Side-Chain Chemistry at the Interface of a Minibinder and an EthD Domain

A binder to this site on the EthD domain-containing protein must cover exposed nonpolar side chains while accommodating the acids and bases around them. The surface spans helices, loops and a strand, and any polar group that loses its water there needs a new partner.

The target sequence is: MSYKIVAFLAKREGLSMEDFVDYYENRHVPLVLGLPETPNSYVRNYIEPSGDDIEFDVISELRFDDEGAYKRWIAAMFAPNSGIPEDEDQFLDRRRTRSHVVRECPISSVQ

The starting design, a helical minibinder of 90 residues, is: MEEERRELFERAYSMFKFVVSLAERFATPEEREEISKRAEEALEALKERDVKAIELVIEFAKEVYRRFGGKEARLKFLIEFLEEILKELQ

Structure prediction before any mutation:
């Protein structure tokens, strides 16, 4: 079974949604995927406008083989000069972002 | 050995900067002044490669975890890494 993280991310004040998506997809994601350890899956779910106020702008899902793989990814991310934590401050409002380890419960196949 | 020791302090420095960034983002303006002062002291000690600096950083990170740990999944493991660094330096 995979090890899953769900992140609820809010764009930094002063960024348009268009600029936020562009930065995340074209600047931040390539940095993350350039690390020696990478997630097996990295999905960004940008929230469609609904007219209602919401707390975040994108829900990102990350998957790893297990907890050990996730820990190695964190270690790579925080290696000296990786630049990843600093890059997060370029486009995220850290006050309004959250991340959690989750237990995924998909629809079971009934035999 | 000296390269490995240097790398451990550099890694602790990188991890600590993130912990400070978290604390500053969630702190009130009044709390930020105290946080900045403690961070400067710890960063200077890390540059001197003083093992006691690792202990101070861990203590600070645990305080941040108690207050904000439910907001950032990576913080728990950062504290574990810092504790592993301390153990390796002792």
């Amino acid at each position: 079974m995979s090890y899953k993280i769900v992140a609820f991310l809010a764009k930094r004040e002063g960024l348009s949604m268009e600029d936020f998506v562009d930065y995340y997809e074209n600047r931040h994601v390539p940095l993350v995927l350039g690390l020696p350890e990478t997630p097996n899956s990295y999905v960004r779910n940008y929230i469609e406008p609904s007219g209602d106020d919401i707390e975040f702008d994108v829900i990102s899902e990350l998957r790893f083989d297990d907890e050990g793989a996730y820990k190695r990814w964190i270690a790579a991310m925080f290696a000296p000069n990786s630049g990843i934590p600093e890059d997060e401050d370029q486009f995220l409002d850290r006050r309004r972002t959250r991340s959690h380890v989750v237990r995924e419960c998909p629809i079971s196949s009934v035999q | 050995m000296e390269e490995e020791r240097r790398e451990l302090f550099e890694r602790a420095y990188s991890m600590f900067k993130f912990v400070v960034s978290l604390a500053e983002r969630f702190a009130t303006p009044e709390e930020r002044e105290e946080i900045s002062k403690r961070a400067e002291e710890a960063l200077e000690a890390l540059k001197e490669r003083d093992v006691k600096a690792i202990e101070l950083v861990i203590e600070f990170a645990k305080e941040v975890y108690r207050r904000f740990g439910g907001k950032e999944a990576r913080l728990k493991f950062l504290i574990e890494f810092l504790e592993e660094i301390l153990k390796e330096l002792q």

All structures and all gains or losses in binding described here are computed, and none has been checked by experiment. The binder meets the target through its first and fourth helices and the loop preceding the fourth. Each variant is made from, and compared with, the best design so far, called the template. Mutated residues always belong to the binder.

The first variant changes lysine 71 to serine and phenylalanine 77 to glutamine. The lysine lies against the target's Arg98, and the phenylalanine against its Glu67, Tyr70, Lys71 and Ile74. The modelled interface improves, and this variant becomes the template. Serine keeps the Arg98 contact and a backbone hydrogen bond to target Ser99, while glutamine retains target Lys71 and Ile74. Relief of charge repulsion near Arg98 is a plausible cause, although the two mutations cannot be separated.

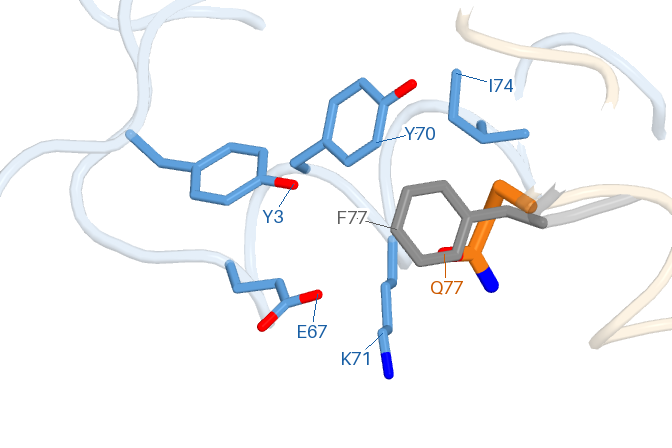
Phenylalanine 77 to glutamine, with the old side chain in gray, the new one in orange, and target residues including Tyr70, Lys71 and Ile74 in blue. Here and below, any dashes link polar atoms that lie close in one sampled model; a bond that most other predictions lack is treated as absent in the text.

Phenylalanine 18 to isoleucine is next paired with arginine 74 to histidine. The phenylalanine touches target Phe78 and Arg94; the arginine lies along target Ile74, Met77 and Phe78 and forms a salt bridge with Glu88. Predicted binding is far weaker. The binder can no longer be placed reliably, which suggests that at least one of the original residues anchors it.

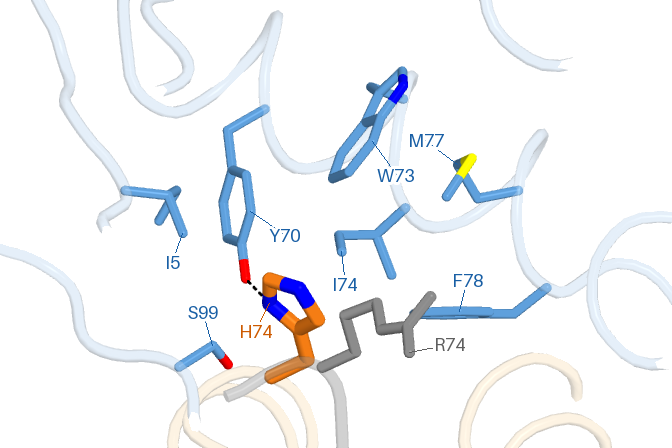
Arginine 74 to histidine, near target Ile74, Met77 and Phe78.

Arginine 11 to phenylalanine replaces a side chain that only grazes target Phe78 and Pro80 in the template. The mutation is computed to be favorable and is carried forward. The ring rests on target Ala75, Phe78 and Ala79, and binder Met15 regains a contact with Phe78. This nonpolar patch probably suits an aromatic ring better than a flexible, charged chain.

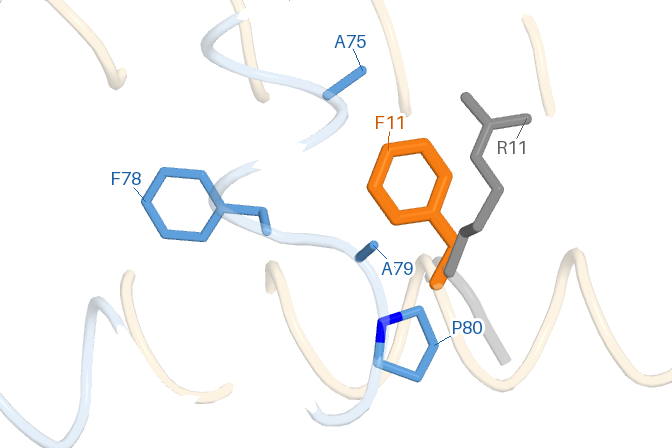
Arginine 11 to phenylalanine, beside target Ala75, Phe78, Ala79 and Pro80.

Another variant combines phenylalanine 18 to tryptophan, serine 21 to asparagine and glutamine 77 to threonine. On the target, the phenylalanine contacts Phe78 and Arg94, the serine scarcely reaches Arg94, and the glutamine meets Lys71 and Ile74. Predicted binding is essentially unchanged, so the template stands. Asparagine gains a hydrogen bond to Arg94, while tryptophan keeps only Phe78 and threonine only Ile74. Gains and losses may cancel.

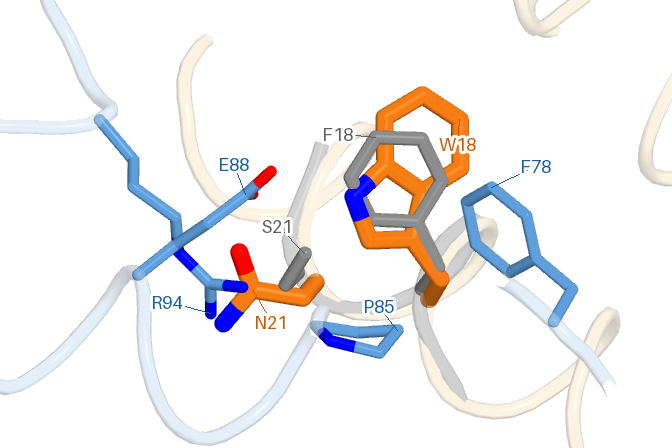
Phenylalanine 18 to tryptophan and serine 21 to asparagine, with target Phe78 and Arg94.

Serine 21 to asparagine and glutamine 77 to threonine then recur with arginine 25 to lysine. The arginine hydrogen-bonds to the backbone of target Arg94 and Thr97, touches Arg95 and sits near the like charge of Arg98. The modelled interface improves, and all three mutations enter the template. Asparagine now hydrogen-bonds to target Asp89 and Arg94, and threonine touches Ile74. Lysine rests on Arg94, with a backbone hydrogen bond to Arg95, and binder Phe26 reaches Arg98. An amide can both donate and accept hydrogen bonds, which may suit this acid and base pair, and repulsion from Arg98 may ease as well.

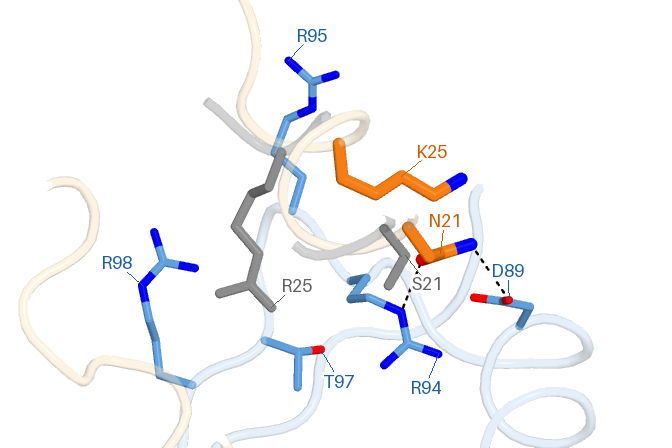
Arginine 25 to lysine and serine 21 to asparagine, with target Asp89, Arg94, Arg95 and Arg98.

Phenylalanine 81 to isoleucine alters a residue that covers target Lys71, Ile74 and Ala75. Predicted binding is weaker. Isoleucine touches the same residues, and its binder neighbors even gain contacts, so the contacts alone do not explain the result. A broad ring may simply fit this helix face better.

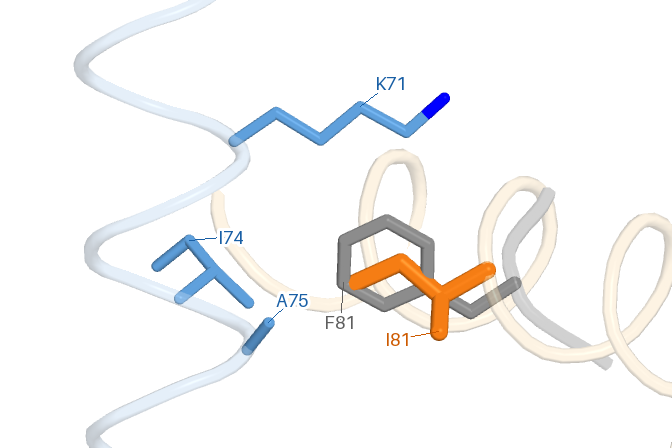
Phenylalanine 81 to isoleucine, with target Lys71, Ile74 and Ala75.

At the same position, phenylalanine 81 to glutamate offers that patch an acid. The modelled interface deteriorates sharply. Glutamate makes no lasting contact, despite the nearby target Lys71, so nonpolar packing is apparently surrendered with no salt bridge in return.

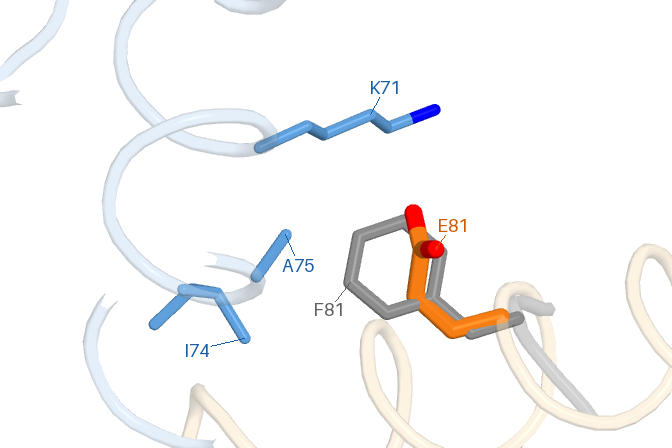
Phenylalanine 81 to glutamate, with target Lys71, Ile74 and Ala75.

Phenylalanine 11 to valine shrinks the side chain lying on target Ala75, Phe78 and Ala79. This is computed to be unfavorable. Valine touches only target Pro80, and binder Asn21 loses its hydrogen bond to target Arg94. Hydrophobicity seems insufficient here without the reach of the ring.

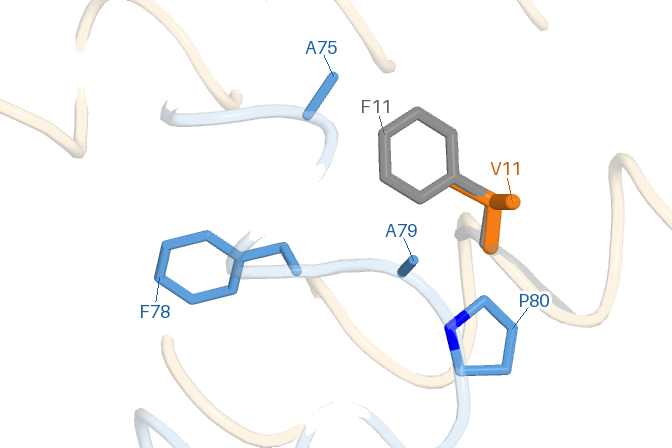
Phenylalanine 11 to valine, beside target Ala75, Phe78, Ala79 and Pro80.

Phenylalanine 18 to isoleucine, now made alone, changes the residue that meets target Phe78 and Arg94. Predicted binding is much weaker. Isoleucine keeps Phe78 but exchanges Arg94 for Pro85. The binder's Lys17, Asn21 and Arg74 also lose their links to target Glu86, Asp89 and Met77, respectively, suggesting that the ring helps position the surrounding interface.

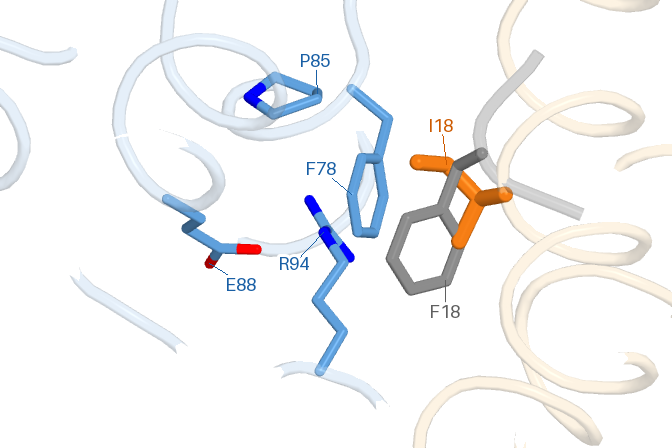
Phenylalanine 18 to isoleucine, among target Phe78, Pro85, Glu88 and Arg94.

Glutamate 72 to lysine is combined with arginine 74 to phenylalanine. The glutamate hydrogen-bonds to target Ser99, while the arginine spans target Ile74, Met77 and Phe78 and pairs with Glu88. The combination is computed to be strongly unfavorable. Lysine bonds instead to the backbone of target Arg94 and Thr97, and phenylalanine touches only Ile74 and Ser99. The salt bridges to target Glu88 and Glu86 both disappear. A ring probably cannot replace arginine's combination of length and charge, although the charge reversal at position 72 may contribute.

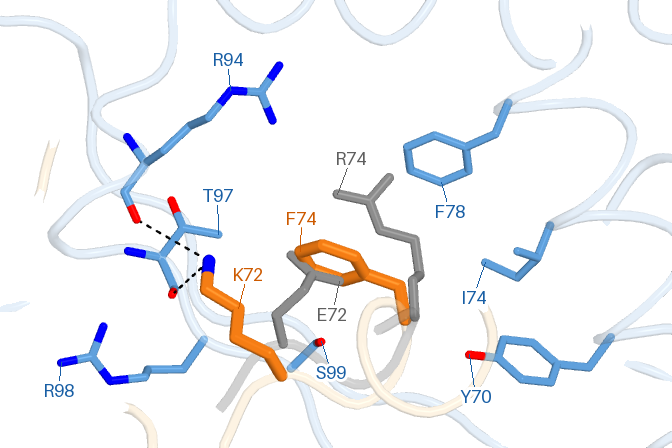
Arginine 74 to phenylalanine and glutamate 72 to lysine, with target Ile74, Arg94, Thr97 and Ser99.

Phenylalanine 11 to valine, phenylalanine 18 to tryptophan and leucine 22 to glutamate come together in the next variant. Both rings contact target Phe78, and Phe18 shares target Arg94 with the leucine. The modelled interface deteriorates greatly. Valine reaches only target Pro80 and tryptophan only Phe78, while glutamate hardly meets Arg94. Binder Lys17 and Asn21 lose their polar bonds. Valine alone is already unfavorable in the model, and uncovering Arg94 may compound the loss.

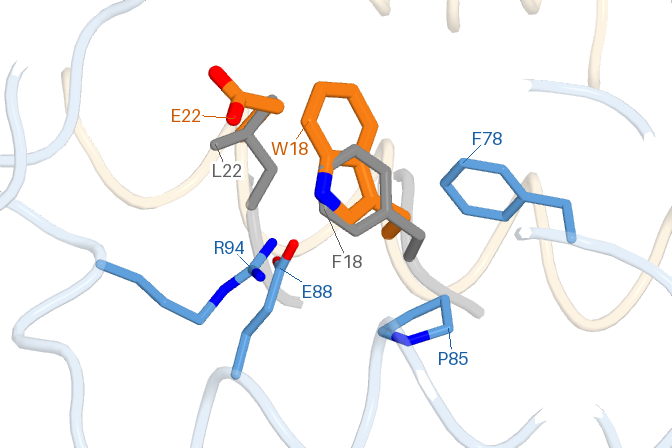
Phenylalanine 18 to tryptophan and leucine 22 to glutamate, with target Phe78 and Arg94.

Phenylalanine 18 to tryptophan also appears with phenylalanine 26 to valine and glutamate 72 to asparagine. In the template, these positions contact target Phe78 and Arg94, Arg95 and Arg98, and Ser99, respectively. Predicted binding stays about the same, and the template is retained. Tryptophan keeps both partners, adds target Pro85 and hydrogen-bonds to Glu88, whereas valine loses Arg98 and asparagine only brushes Thr97 and Ser99. A larger aromatic residue thus seems tolerable at position 18, though its own effect is not isolated.

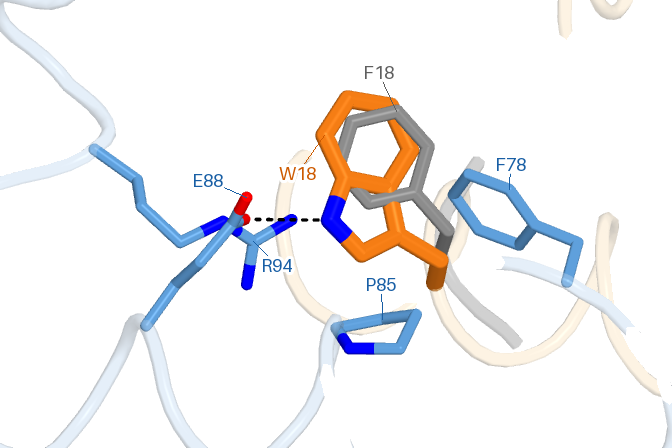
Phenylalanine 18 to tryptophan, among target Phe78, Pro85, Glu88 and Arg94.

Phenylalanine 11 to valine is then joined by serine 14 to asparagine. The ring covers target Ala75, Phe78 and Ala79, and the serine touches Pro80 and hydrogen-bonds to the Phe78 backbone. Predicted binding is weaker. Asparagine preserves that bond but not the Pro80 contact, and valine again meets only Pro80. Loss of the ring could suffice to explain the outcome.

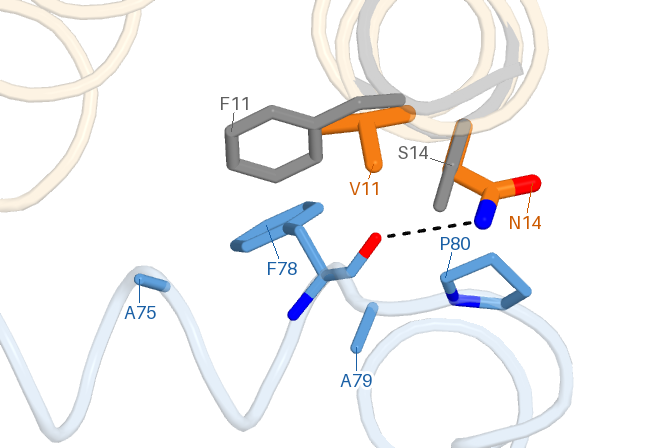
Phenylalanine 11 to valine and serine 14 to asparagine, beside target Phe78, Ala79 and Pro80.

A further variant carries glutamate 10 to proline, phenylalanine 18 to methionine and leucine 78 to methionine. The glutamate skims target Pro80, the other two contact target Phe78, and the phenylalanine also meets Arg94. The set is computed to be highly unfavorable. These contacts all persist, however, and the separation of binder Arg74 from target Met77 hardly explains so large a change. Proline may disturb the first helix, and flexible methionines may pack less firmly.

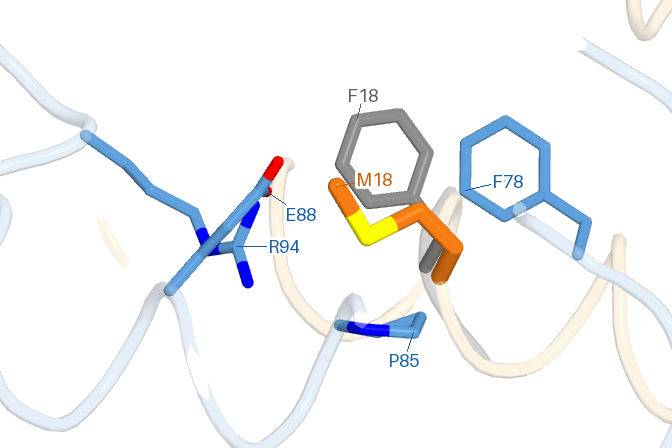
Phenylalanine 18 to methionine, among target Phe78, Pro85, Glu88 and Arg94.

In the loop, glycine 70 to leucine accompanies serine 71 to threonine. The glycine lightly contacts target Ser99 and His100, and the serine touches Arg98 and pairs with the Ser99 backbone. The modelled interface deteriorates. Threonine keeps the serine's contacts and leucine just reaches His100, so no clear cause emerges. Bulkier residues may strain the loop.

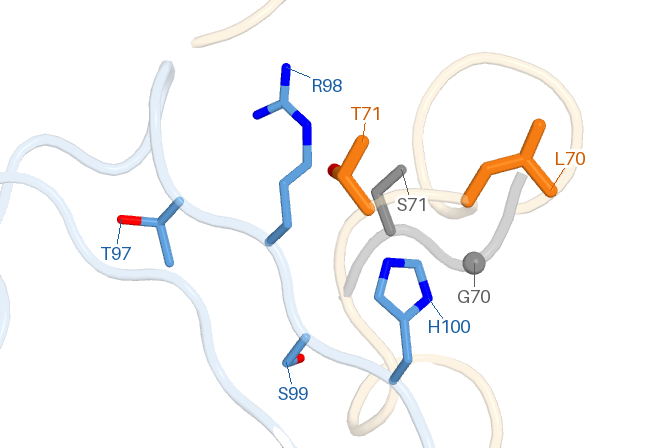
Serine 71 to threonine and glycine 70 to leucine, along target Arg98, Ser99 and His100.

Serine 71 to glutamine and glutamate 72 to aspartate alter two residues that hydrogen-bond to target Ser99. Predicted binding is weaker. Both bonds survive, and glutamine adds a hydrogen bond to target Arg98 and a contact with His100, but binder Phe26 loses Arg98. Glutamine may compete with that ring for the arginine, although the contacts leave the cause uncertain.

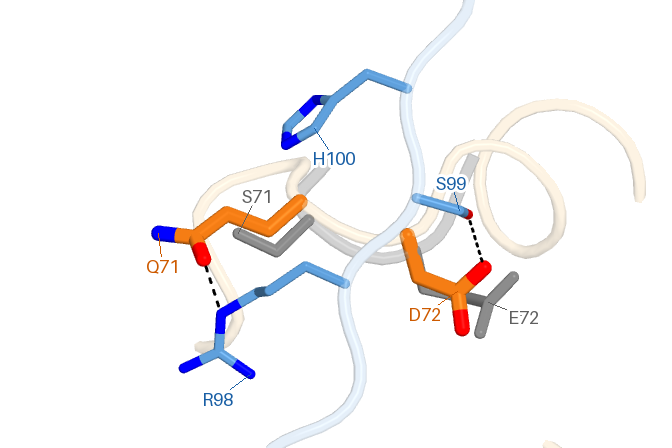
Serine 71 to glutamine and glutamate 72 to aspartate, along target Arg98, Ser99 and His100.

Phenylalanine 18 to lysine and phenylalanine 81 to asparagine replace one ring on target Phe78 and Arg94 and another on target Lys71, Ile74 and Ala75. The modelled interface deteriorates severely, and no dependable bound arrangement is found. Polar side chains presumably cannot supply the lost packing, and lysine may also repel Arg94.

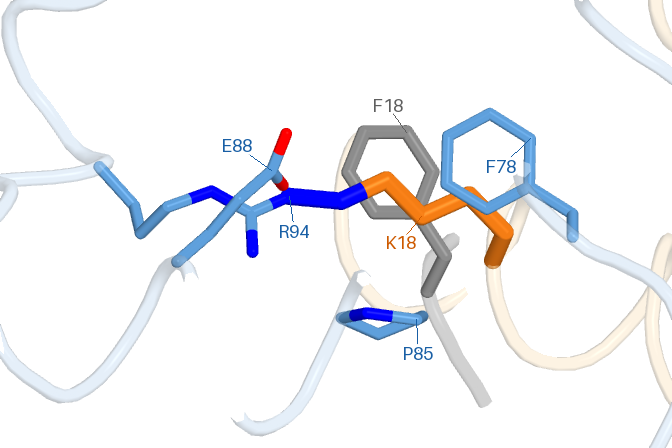
Phenylalanine 18 to lysine, with target Phe78, Pro85, Glu88 and Arg94.

Lysine 17 to alanine is paired with lysine 25 to glycine. The former lysine makes a salt bridge with target Glu86, and the latter contacts target Arg94 and Arg95. The pair is computed to be unfavorable. Alanine has no stable partner, and glycine only grazes Arg95. The lost contacts and glycine's low helix propensity are both plausible causes.

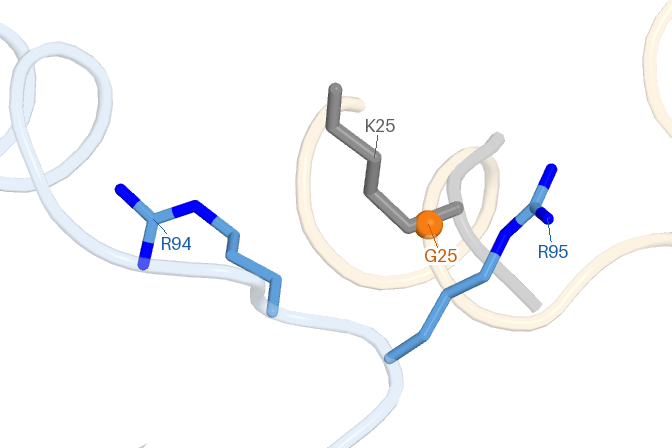
Lysine 25 to glycine, near target Arg94 and Arg95.

The best design overall is therefore the template established by the fifth variant. It carries arginine 11 to phenylalanine, serine 21 to asparagine, arginine 25 to lysine, lysine 71 to serine and phenylalanine 77 to threonine. Its predicted binding is far stronger than that of the starting design, and its interface is modelled with confidence.

Its sequence is: MEEERRELFEFAYSMFKFVVNLAEKFATPEEREEISKRAEEALEALKERDVKAIELVIEFAKEVYRRFGGSEARLKTLIEFLEEILKELQ

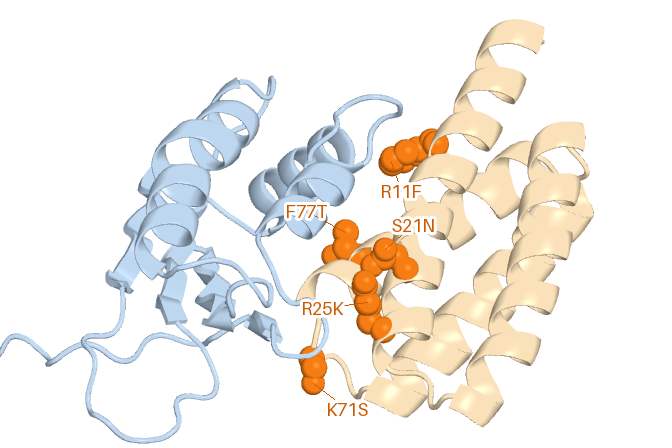
The final complex, with the target in pale blue, the binder in pale orange and the side chains that differ from the start as orange spheres.

The predictions favor a binder that covers the target's Ile74, Ala75 and Phe78 with aromatic rings. Single mutations support phenylalanine at binder positions 11, 18 and 81, where smaller branched side chains fare worse, as do arginine at 11 and glutamate at 81. Tryptophan at 18 is tolerated in some combinations without a net gain. Binder Arg74 appears to be another anchor, joining nonpolar packing to a salt bridge with target Glu88, although it is never changed alone.

Around this core, the evidence comes from combined mutations and is less specific. The predictions favor asparagine at binder position 21 to bridge target Asp89 and Arg94, lysines at 17 and 25 facing target Glu86 and Arg94, and leucine at 22, while threonine suffices at 77. In the loop that pairs with target Ser99, they favor glycine at 70 and a small, neutral serine at 71. They argue against bulk at those two positions, against positive charge close to target Arg98 and, most clearly, against giving up the aromatic rings of the core.